# A nanobody at the surface of translation initiation factor IF-1

Target, translation initiation factor IF-1: MAKEEAITVDGTVLEPLPNAMFRVELENGHKVLAHISGKMRMHYIRILPGDKVTVELSPYDLSKGRITYRKK

Starting nanobody (VHH): QVQLVESGGGVVQPGRSLRLSCAASGFTIRNSMMGWYRQAPGKQRELVASILGPSGYINYADSVKGRFTISRDNSKNTMYLQMNSLKPEDTAVYYCARDDLTRVRRRGYYTYWGQGTQVTVSS

Backbone model:
């Protein structure tokens, strides 16, 4: 059974956006829109401009992702 | 086999326009992370404009906002960059690029590049 893997990339948070979204610049320079993961939200993780993050991108819409980790 | 072929570069005077084209084969641009990059002599390569995935989400570098317009024709598998109000600082080799995020490597992605097309803006 074929299973789609999440596309995991690193990026830097540029700015917060409406509806709990963030603009994130990937290492290749592309900018994507990302929500923070439910787990991070449950742990009250704040995301600020300049934060280094890991983003899981949708293979069906590469402009959208989910922030799953904030590097310290 | 993945190929990207740029065209449309040239030498123009400041204030004029050029339109770059990138003909793609071996993959579908609609489903890809596509961009135009440029590299001026002595500078690092920079992303100028991007158009991402089926939604067609577009971003521009601040230095070109309002002057450059990225677009694509998915039926022709071709990406474009309309460059208006050109300035000498726009002089660079312009590259069409596809970032293939499905081929995970230690750096997180693999980029396919075209050969580049020279744009020179001078009096």
């Amino acid at each position: 059974m074929a299973k789609e893997e999440a596309i995991t990339v690193d990026g830097t948070v540029l700015e917060p956006l409406p509806n709990a979204m963030f603009r994130v610049e990937l290492e290749n320079g592309h900018k994507v829109l990302a929500h923070i993961s439910g787990k991070m939200r449950m742990h009250y993780i704040r995301i600020l401009p300049g934060d280094k993050v890991t983003v899981e991108l949708s293979p069906y819409d590469l402009s959208k992702g989910r922030i799953t980790y904030r590097k310290k | 086999q993945v190929q990207l072929v740029e065209s449309g570069g040239g030498v123009v005077q400041p204030g004029r326009s050029l339109r770059l084209s990138c003909a793609a084969s071996g993959f579908t641009i609609r489903n890809s992370m596509m961009g135009w990059y440029r590299q001026a002599p002595g500078k690092q390569r920079e992303l100028v404009a991007s158009i991402l995935g089926p939604s067609g989400y577009i971003n521009y570098a601040d230095s070109v906002k309002g002057r450059f317009t990225i677009s694509r024709d998915n039926s022709k598998n071709t990406m474009y960059l309309q460059m208006n109000s050109l300035k000498p600082e726009d002089t660079a080799v312009y590259y069409c690029a596809r970032d293939d995020l499905t081929r995970v490597r230690r750096r997180g992605y693999y980029t396919y590049w075209g050969q580049g097309t020279q744009v020179t803006v001078s009096s």

The site spans several target strands and the loops around target Asn28 and Ser63. The nanobody's CDR1, CDR2 and framework gather around target His30. CDR2 also reaches target Leu33, Asp61 and Ser63, while CDR3 meets target Ile7, Asn28 and His30.

Numbering runs sequentially along each chain rather than following an antibody scheme, and residues belong to the nanobody unless marked as the target's. Each design is compared with the template, the best sequence up to that point. All structures and binding effects come from computation, and none has been tested experimentally.

## CDR2 and CDR3 on the target strands

Gly35Ala + Tyr57Phe + Leu101Ile is predicted to weaken binding. In the starting template, Gly35 grazes target His30, Tyr57 rests on target Leu33 and Ser63, and Leu101 meets target Ile7. The changes look conservative: an added methyl, a lost hydroxyl and a shifted branch. Yet the design cannot be placed reliably on the target, and no single change can be blamed.

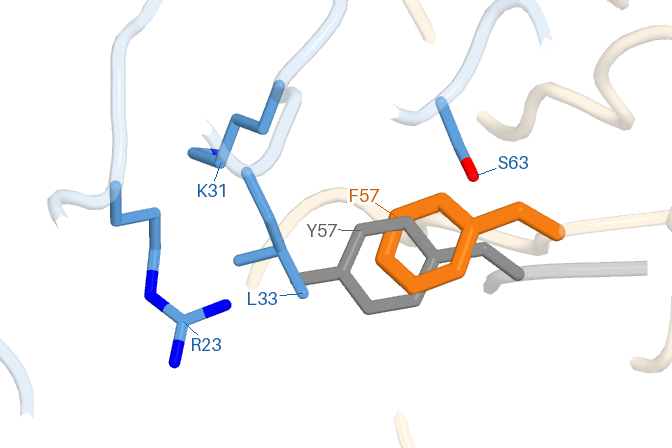
Tyr57Phe is shown with the old side chain in gray, the new one in orange, and target Arg23, Lys31, Leu33 and Ser63 in blue. Only one of the repeated predictions is pictured each time, with dashes for its possible hydrogen bonds; the text counts only contacts that most of the models share.

Asn31Thr + Arg103Tyr + Val104Gly is a better predicted binder and becomes the template. Position 31 still only brushes target Leu62, and neither 103 nor 104 holds a lasting contact before or after. Elsewhere, Arg107 settles against target Thr8 while Ser50 leaves target His30. Glycine may let CDR3 bend more favorably, but the contacts do not establish a cause.

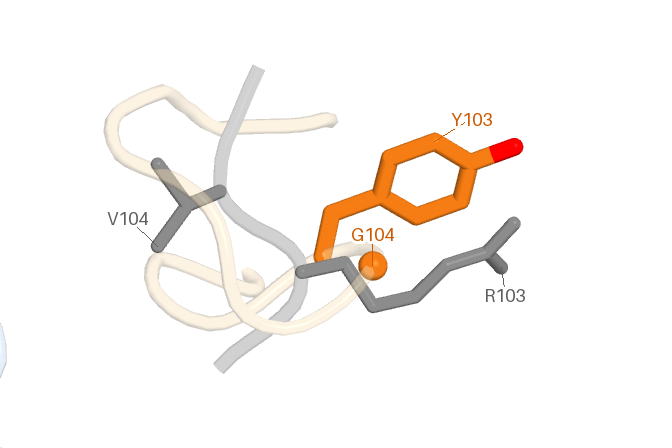
Arg103Tyr + Val104Gly is shown with no target residue near enough to draw.

Tyr57Ile is predicted to impair binding severely. The template's tyrosine lies across target Val32, Leu33 and Ser63, whereas isoleucine yields no dependable model of the complex. A short, branched side chain probably cannot cover this patch as the flat ring does. Tyr57 stays.

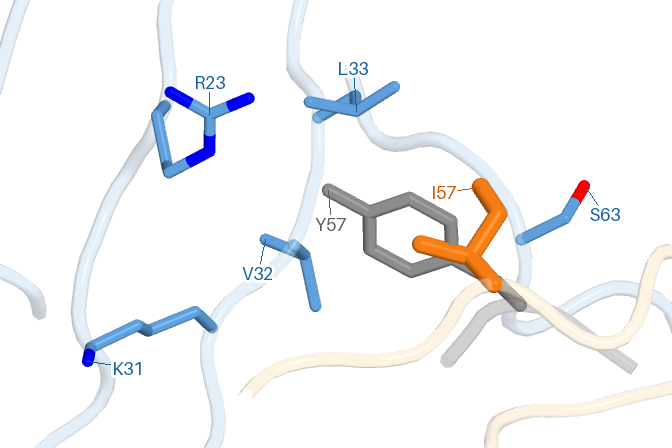
Tyr57Ile appears beside target Arg23, Val32, Leu33 and Ser63.

For Leu101Pro, the predicted effect is positive. Leucine touches target Ile7, while proline nestles among target Ile7, Leu57 and Leu62. Its compact ring may fit this hydrophobic cluster better while restraining CDR3. Backbone hydrogen bonds also form from Ser55 to target Asp61 and from Asp99 to target Asn28, although Asp99 loses its bond to target His30. Pro101 joins the template.

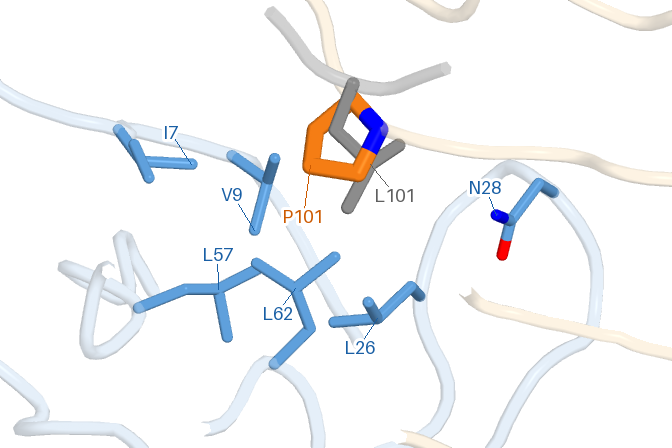
Leu101Pro is drawn with target residues including Ile7, Val9, Leu57 and Leu62.

## The target's Asp61–Ser63 loop and its surroundings

Tyr57Val + Asp100Met + Arg107Gln is a much poorer predicted binder. In the current template, Tyr57 hydrogen-bonds to target Arg23 as well as covering target Val32, Leu33 and Ser63. Valine retains only the serine contact. Met100 loses the aspartate's faint touch on target Leu62, and Gln107 trades packing on target Thr8 and a salt bridge to target Asp10 for hydrogen bonds to that aspartate. Losing the ring and the charge pair could both matter, and the template stands.

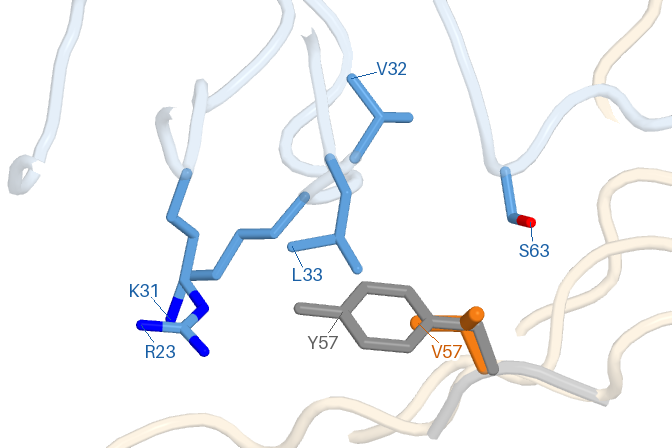
Tyr57Val is shown near target Arg23, Val32, Leu33 and Ser63.

Leu52Tyr + Pro54Met + Tyr109Leu is predicted to weaken binding greatly. Tyr52 keeps leucine's packing on target His30 and Ser63, reaches target Lys31, and hydrogen-bonds to the histidine and the lysine's backbone. However, Met54 gives up proline's contact with target Asp61, and Leu109 exchanges packing on target Val9 and Asn28 for a backbone hydrogen bond to target Glu27. Ser55 and Tyr57 lose hydrogen bonds too, suggesting that CDR2 is displaced. None of these changes is kept.

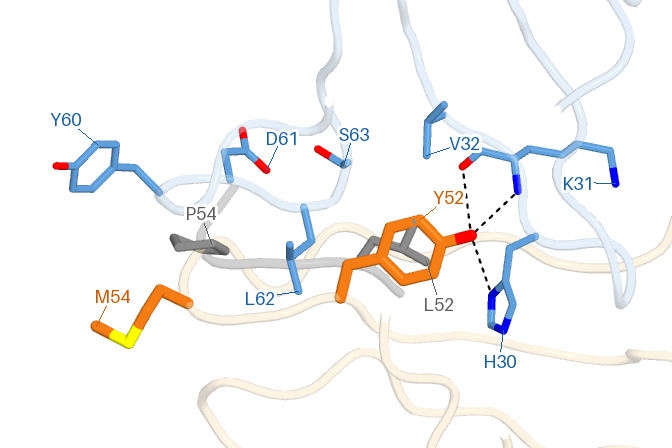
Leu52Tyr + Pro54Met appears with target His30, Lys31, Asp61 and Ser63.

With Tyr57Asn, the predicted effect is negative. Asparagine touches and hydrogen-bonds to target Ser63 but leaves target Arg23, Val32 and Leu33, and Ser55 loses its backbone bond to target Asp61. A local polar bond apparently cannot replace tyrosine's reach, so the template is retained.

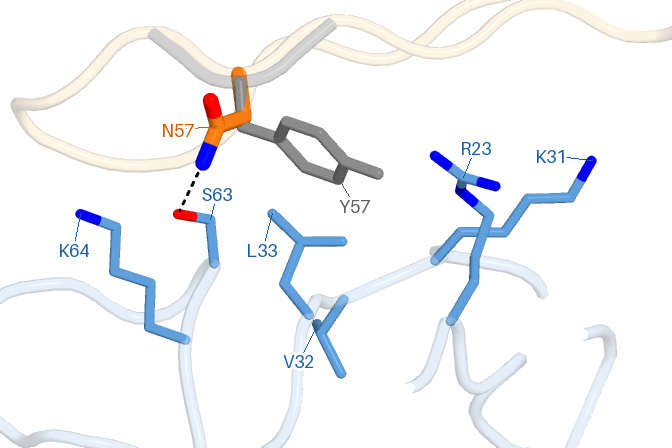
Tyr57Asn is drawn among target Arg23, Leu33, Ser63 and Lys64.

Tyr57Arg + Tyr103Asp + Gly104Phe is predicted to impair binding and is set aside. Arginine's long chain still lies on target Leu33 and Ser63, but it loses target Val32 and the bond to target Arg23, whose like charge may repel it. Asp103 drops the contacts that Tyr103 makes in this template with target Met1 and Ile7. Phe104 finds no stable partner where glycine skims target Glu5 and Ala6. The cost may be shared between the loops.

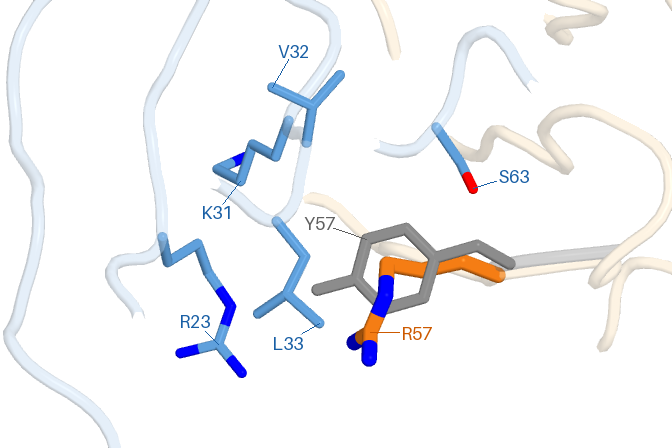
Tyr57Arg is shown beside target Arg23, Val32, Leu33 and Ser63.

## CDR3 and the surface around target His30

Thr102Pro leaves predicted binding essentially unchanged. Either residue only grazes target Ile7, which may explain the tolerance. Arg107 loses its salt bridge to target Asp10 and Tyr109 its contact with target Val9, without an evident net cost. The template keeps Thr102.

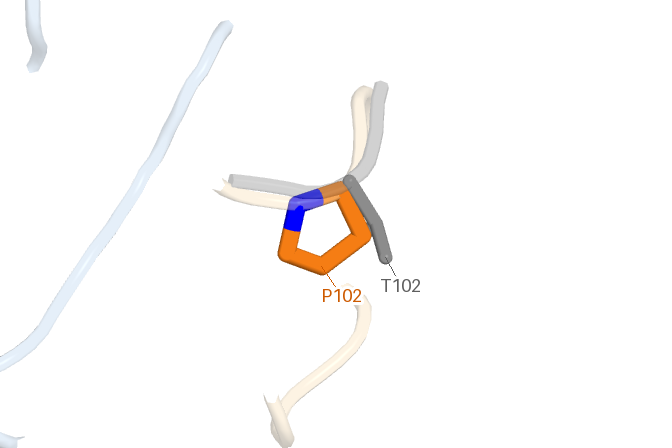
Thr102Pro appears with no target residue within drawing distance.

Asp99Gly has a strongly negative predicted effect. Asp99 sits against target Asn28 and His30, with a backbone hydrogen bond to the asparagine, whereas the glycine design finds no convincing placement. Removing the side chain probably sacrifices packing and loosens the base of CDR3. Asp99 stays.

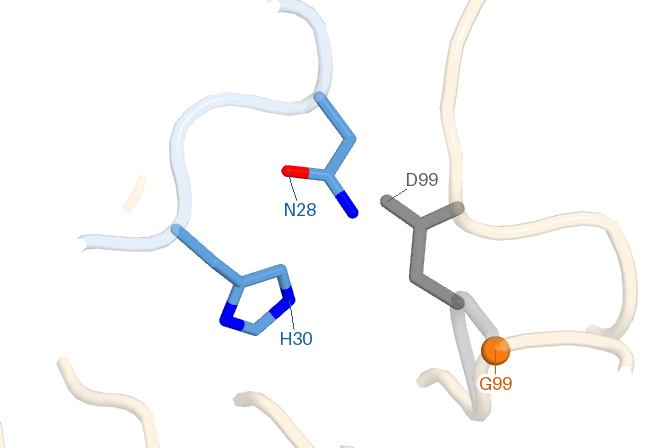
Asp99Gly is overlaid on the template's pose beside target Asn28 and His30.

Tyr57Ile, now on the template containing Pro101, is again a far poorer predicted binder and is discarded. Isoleucine touches only target Ser63, giving up target Arg23, Val32 and Leu33. The backbone bonds from Ser55 and Asp99 also disappear, although Asp99 regains its bond to target His30. The loss of the ring seems to be felt across the interface.

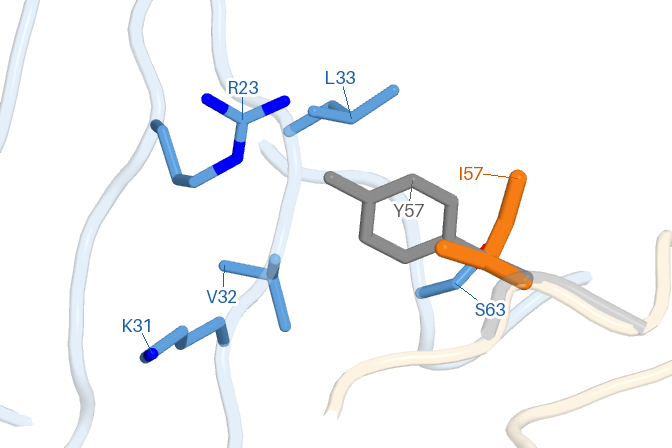
Tyr57Ile is drawn with target Arg23, Lys31, Val32, Leu33 and Ser63.

Gly35Ala alone is predicted to weaken binding. Both residues make only marginal contact with target His30. Asp99, however, gains a hydrogen bond to that histidine and stops packing against target Asn28, while Arg107 adds packing on target Asp10. The extra methyl may nudge CDR3, an indirect effect at most suggested by these contacts. Gly35 remains.

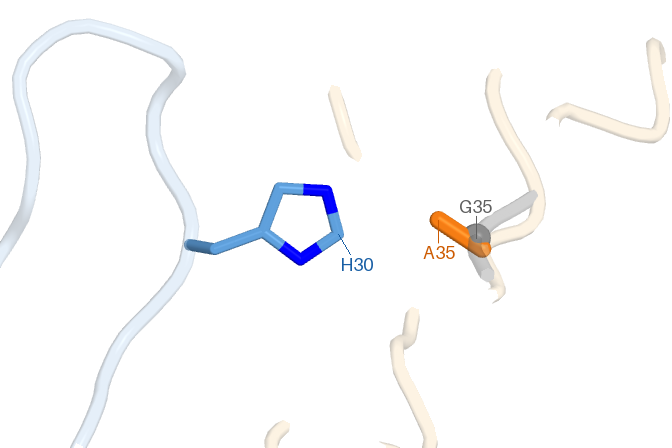
Gly35Ala is shown next to target His30.

Asp100Ile + Gly104Glu + Arg105Tyr gives a poorer predicted binder and is not carried forward. None of the new residues engages the target consistently, and the old ones make glancing contacts at most. Ser55 and Asp99 lose their backbone bonds, and Asp99 swaps packing on target Asn28 for a bond to target His30. The changes may therefore act through loop shape.

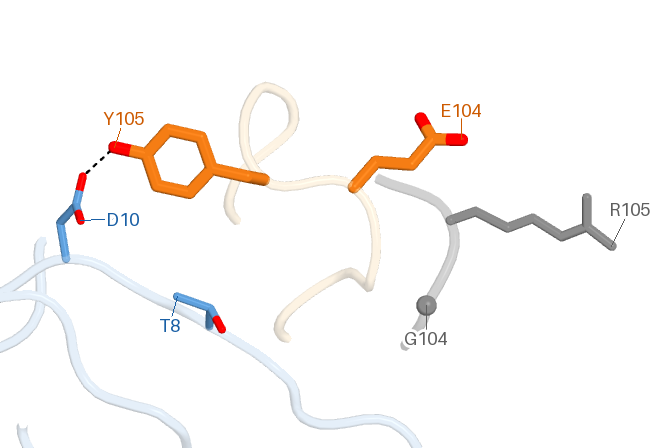
Gly104Glu + Arg105Tyr appears near target Thr8 and Asp10, with the template overlaid on the new pose.

Met34Thr + Tyr57Trp + Pro101Leu is predicted to impair binding sharply, leaving the template in place. No reliable complex emerges, so the new contacts are unknown. Met34 scarcely meets target His30, but the other changes remove tyrosine's hydroxyl near target Arg23 and proline's fit in the hydrophobic cluster. Because leucine is already the less favored residue at 101, tryptophan cannot be judged separately.

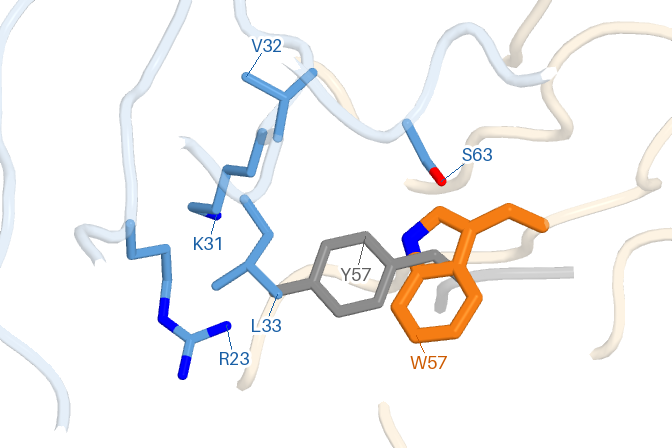
Tyr57Trp is drawn beside target Arg23, Val32, Leu33 and Ser63.

## Packing near target Leu62 and Asn28

Leu52Ile is predicted to strengthen binding and enters the template. Isoleucine preserves the contacts with target His30 and Ser63 and adds target Leu62. Target His30 also regains packing from Ser50 and a hydrogen bond from Asp99. Moving the branch nearer the backbone appears to improve the fit without adding bulk.

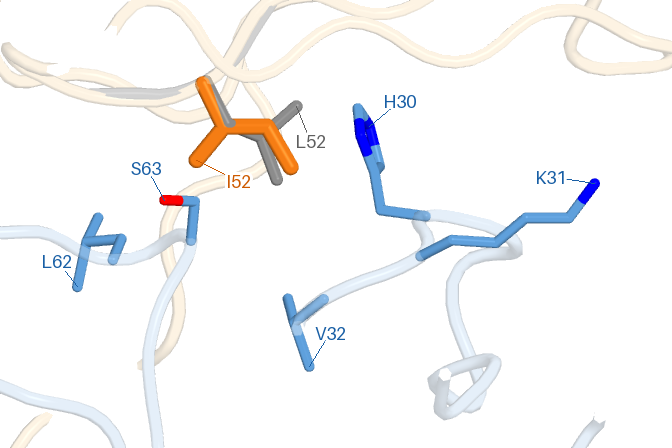
Leu52Ile is shown among target His30, Leu62 and Ser63.

Pro54Tyr is a poorer predicted binder. Tyrosine, like proline, rests on target Asp61 and even adds a backbone hydrogen bond to it, but Ser50 separates from target His30. Proline's restraint on the CDR2 turn may be worth more than the extra bond. The template keeps Pro54.

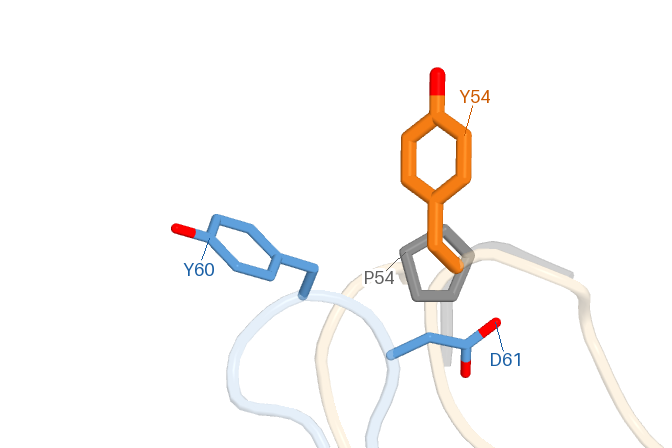
Pro54Tyr appears beside target Tyr60 and Asp61.

For Tyr109Phe, the predicted effect is about neutral. Phenylalanine maintains the packing on target Val9 and Asn28 and also touches target Leu26, suggesting that the hydroxyl is dispensable here. Tyr109 stays.

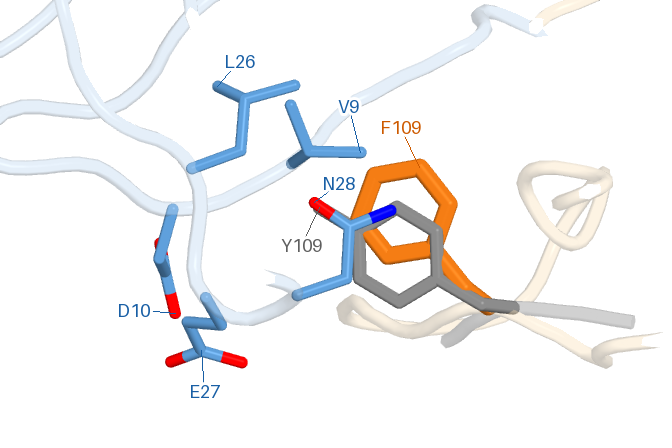
Tyr109Phe is drawn with target Val9, Leu26 and Asn28.

## The whole interface

The best design carries Asn31Thr + Leu52Ile + Leu101Pro + Arg103Tyr + Val104Gly and is a far better predicted binder than the start, with a confidently modeled interface.

Its sequence: QVQLVESGGGVVQPGRSLRLSCAASGFTIRTSMMGWYRQAPGKQRELVASIIGPSGYINYADSVKGRFTISRDNSKNTMYLQMNSLKPEDTAVYYCARDDPTYGRRRGYYTYWGQGTQVTVSS

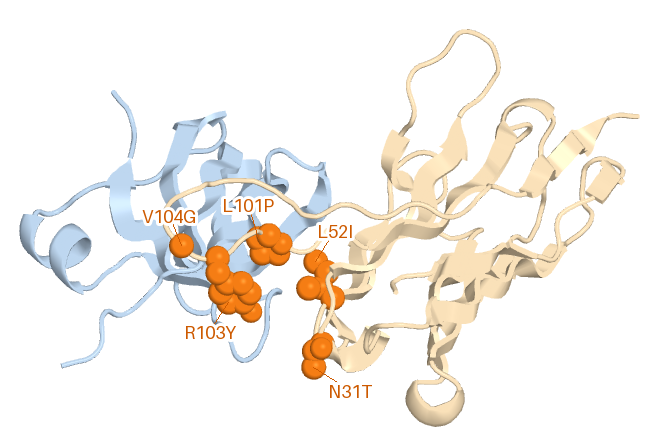
The final complex shows the target in pale blue and the nanobody in pale orange, with side chains that differ from the start as orange spheres.

In CDR2, the predictions favor tyrosine at 57, with its ring over target Val32, Leu33 and Ser63 and a hydrogen bond to target Arg23. They also favor isoleucine at 52, between target His30 and Leu62, and proline over tyrosine at 54. Alongside these, Ser55 hydrogen-bonds to target Asp61 and Ser63.

In CDR3, they favor aspartate at 99 against target His30 and a compact proline at 101 among target Ile7, Leu57 and Leu62. Either tyrosine or phenylalanine serves at 109. Arg107 pairs with target Asp10, although that salt bridge appears expendable. Thr31, Tyr103 and Gly104 are supported only as a group.

The predictions argue against shortening residue 57, removing the side chain at 99 or enlarging Gly35. They also caution against accepting a new hydrogen bond at the expense of existing packing.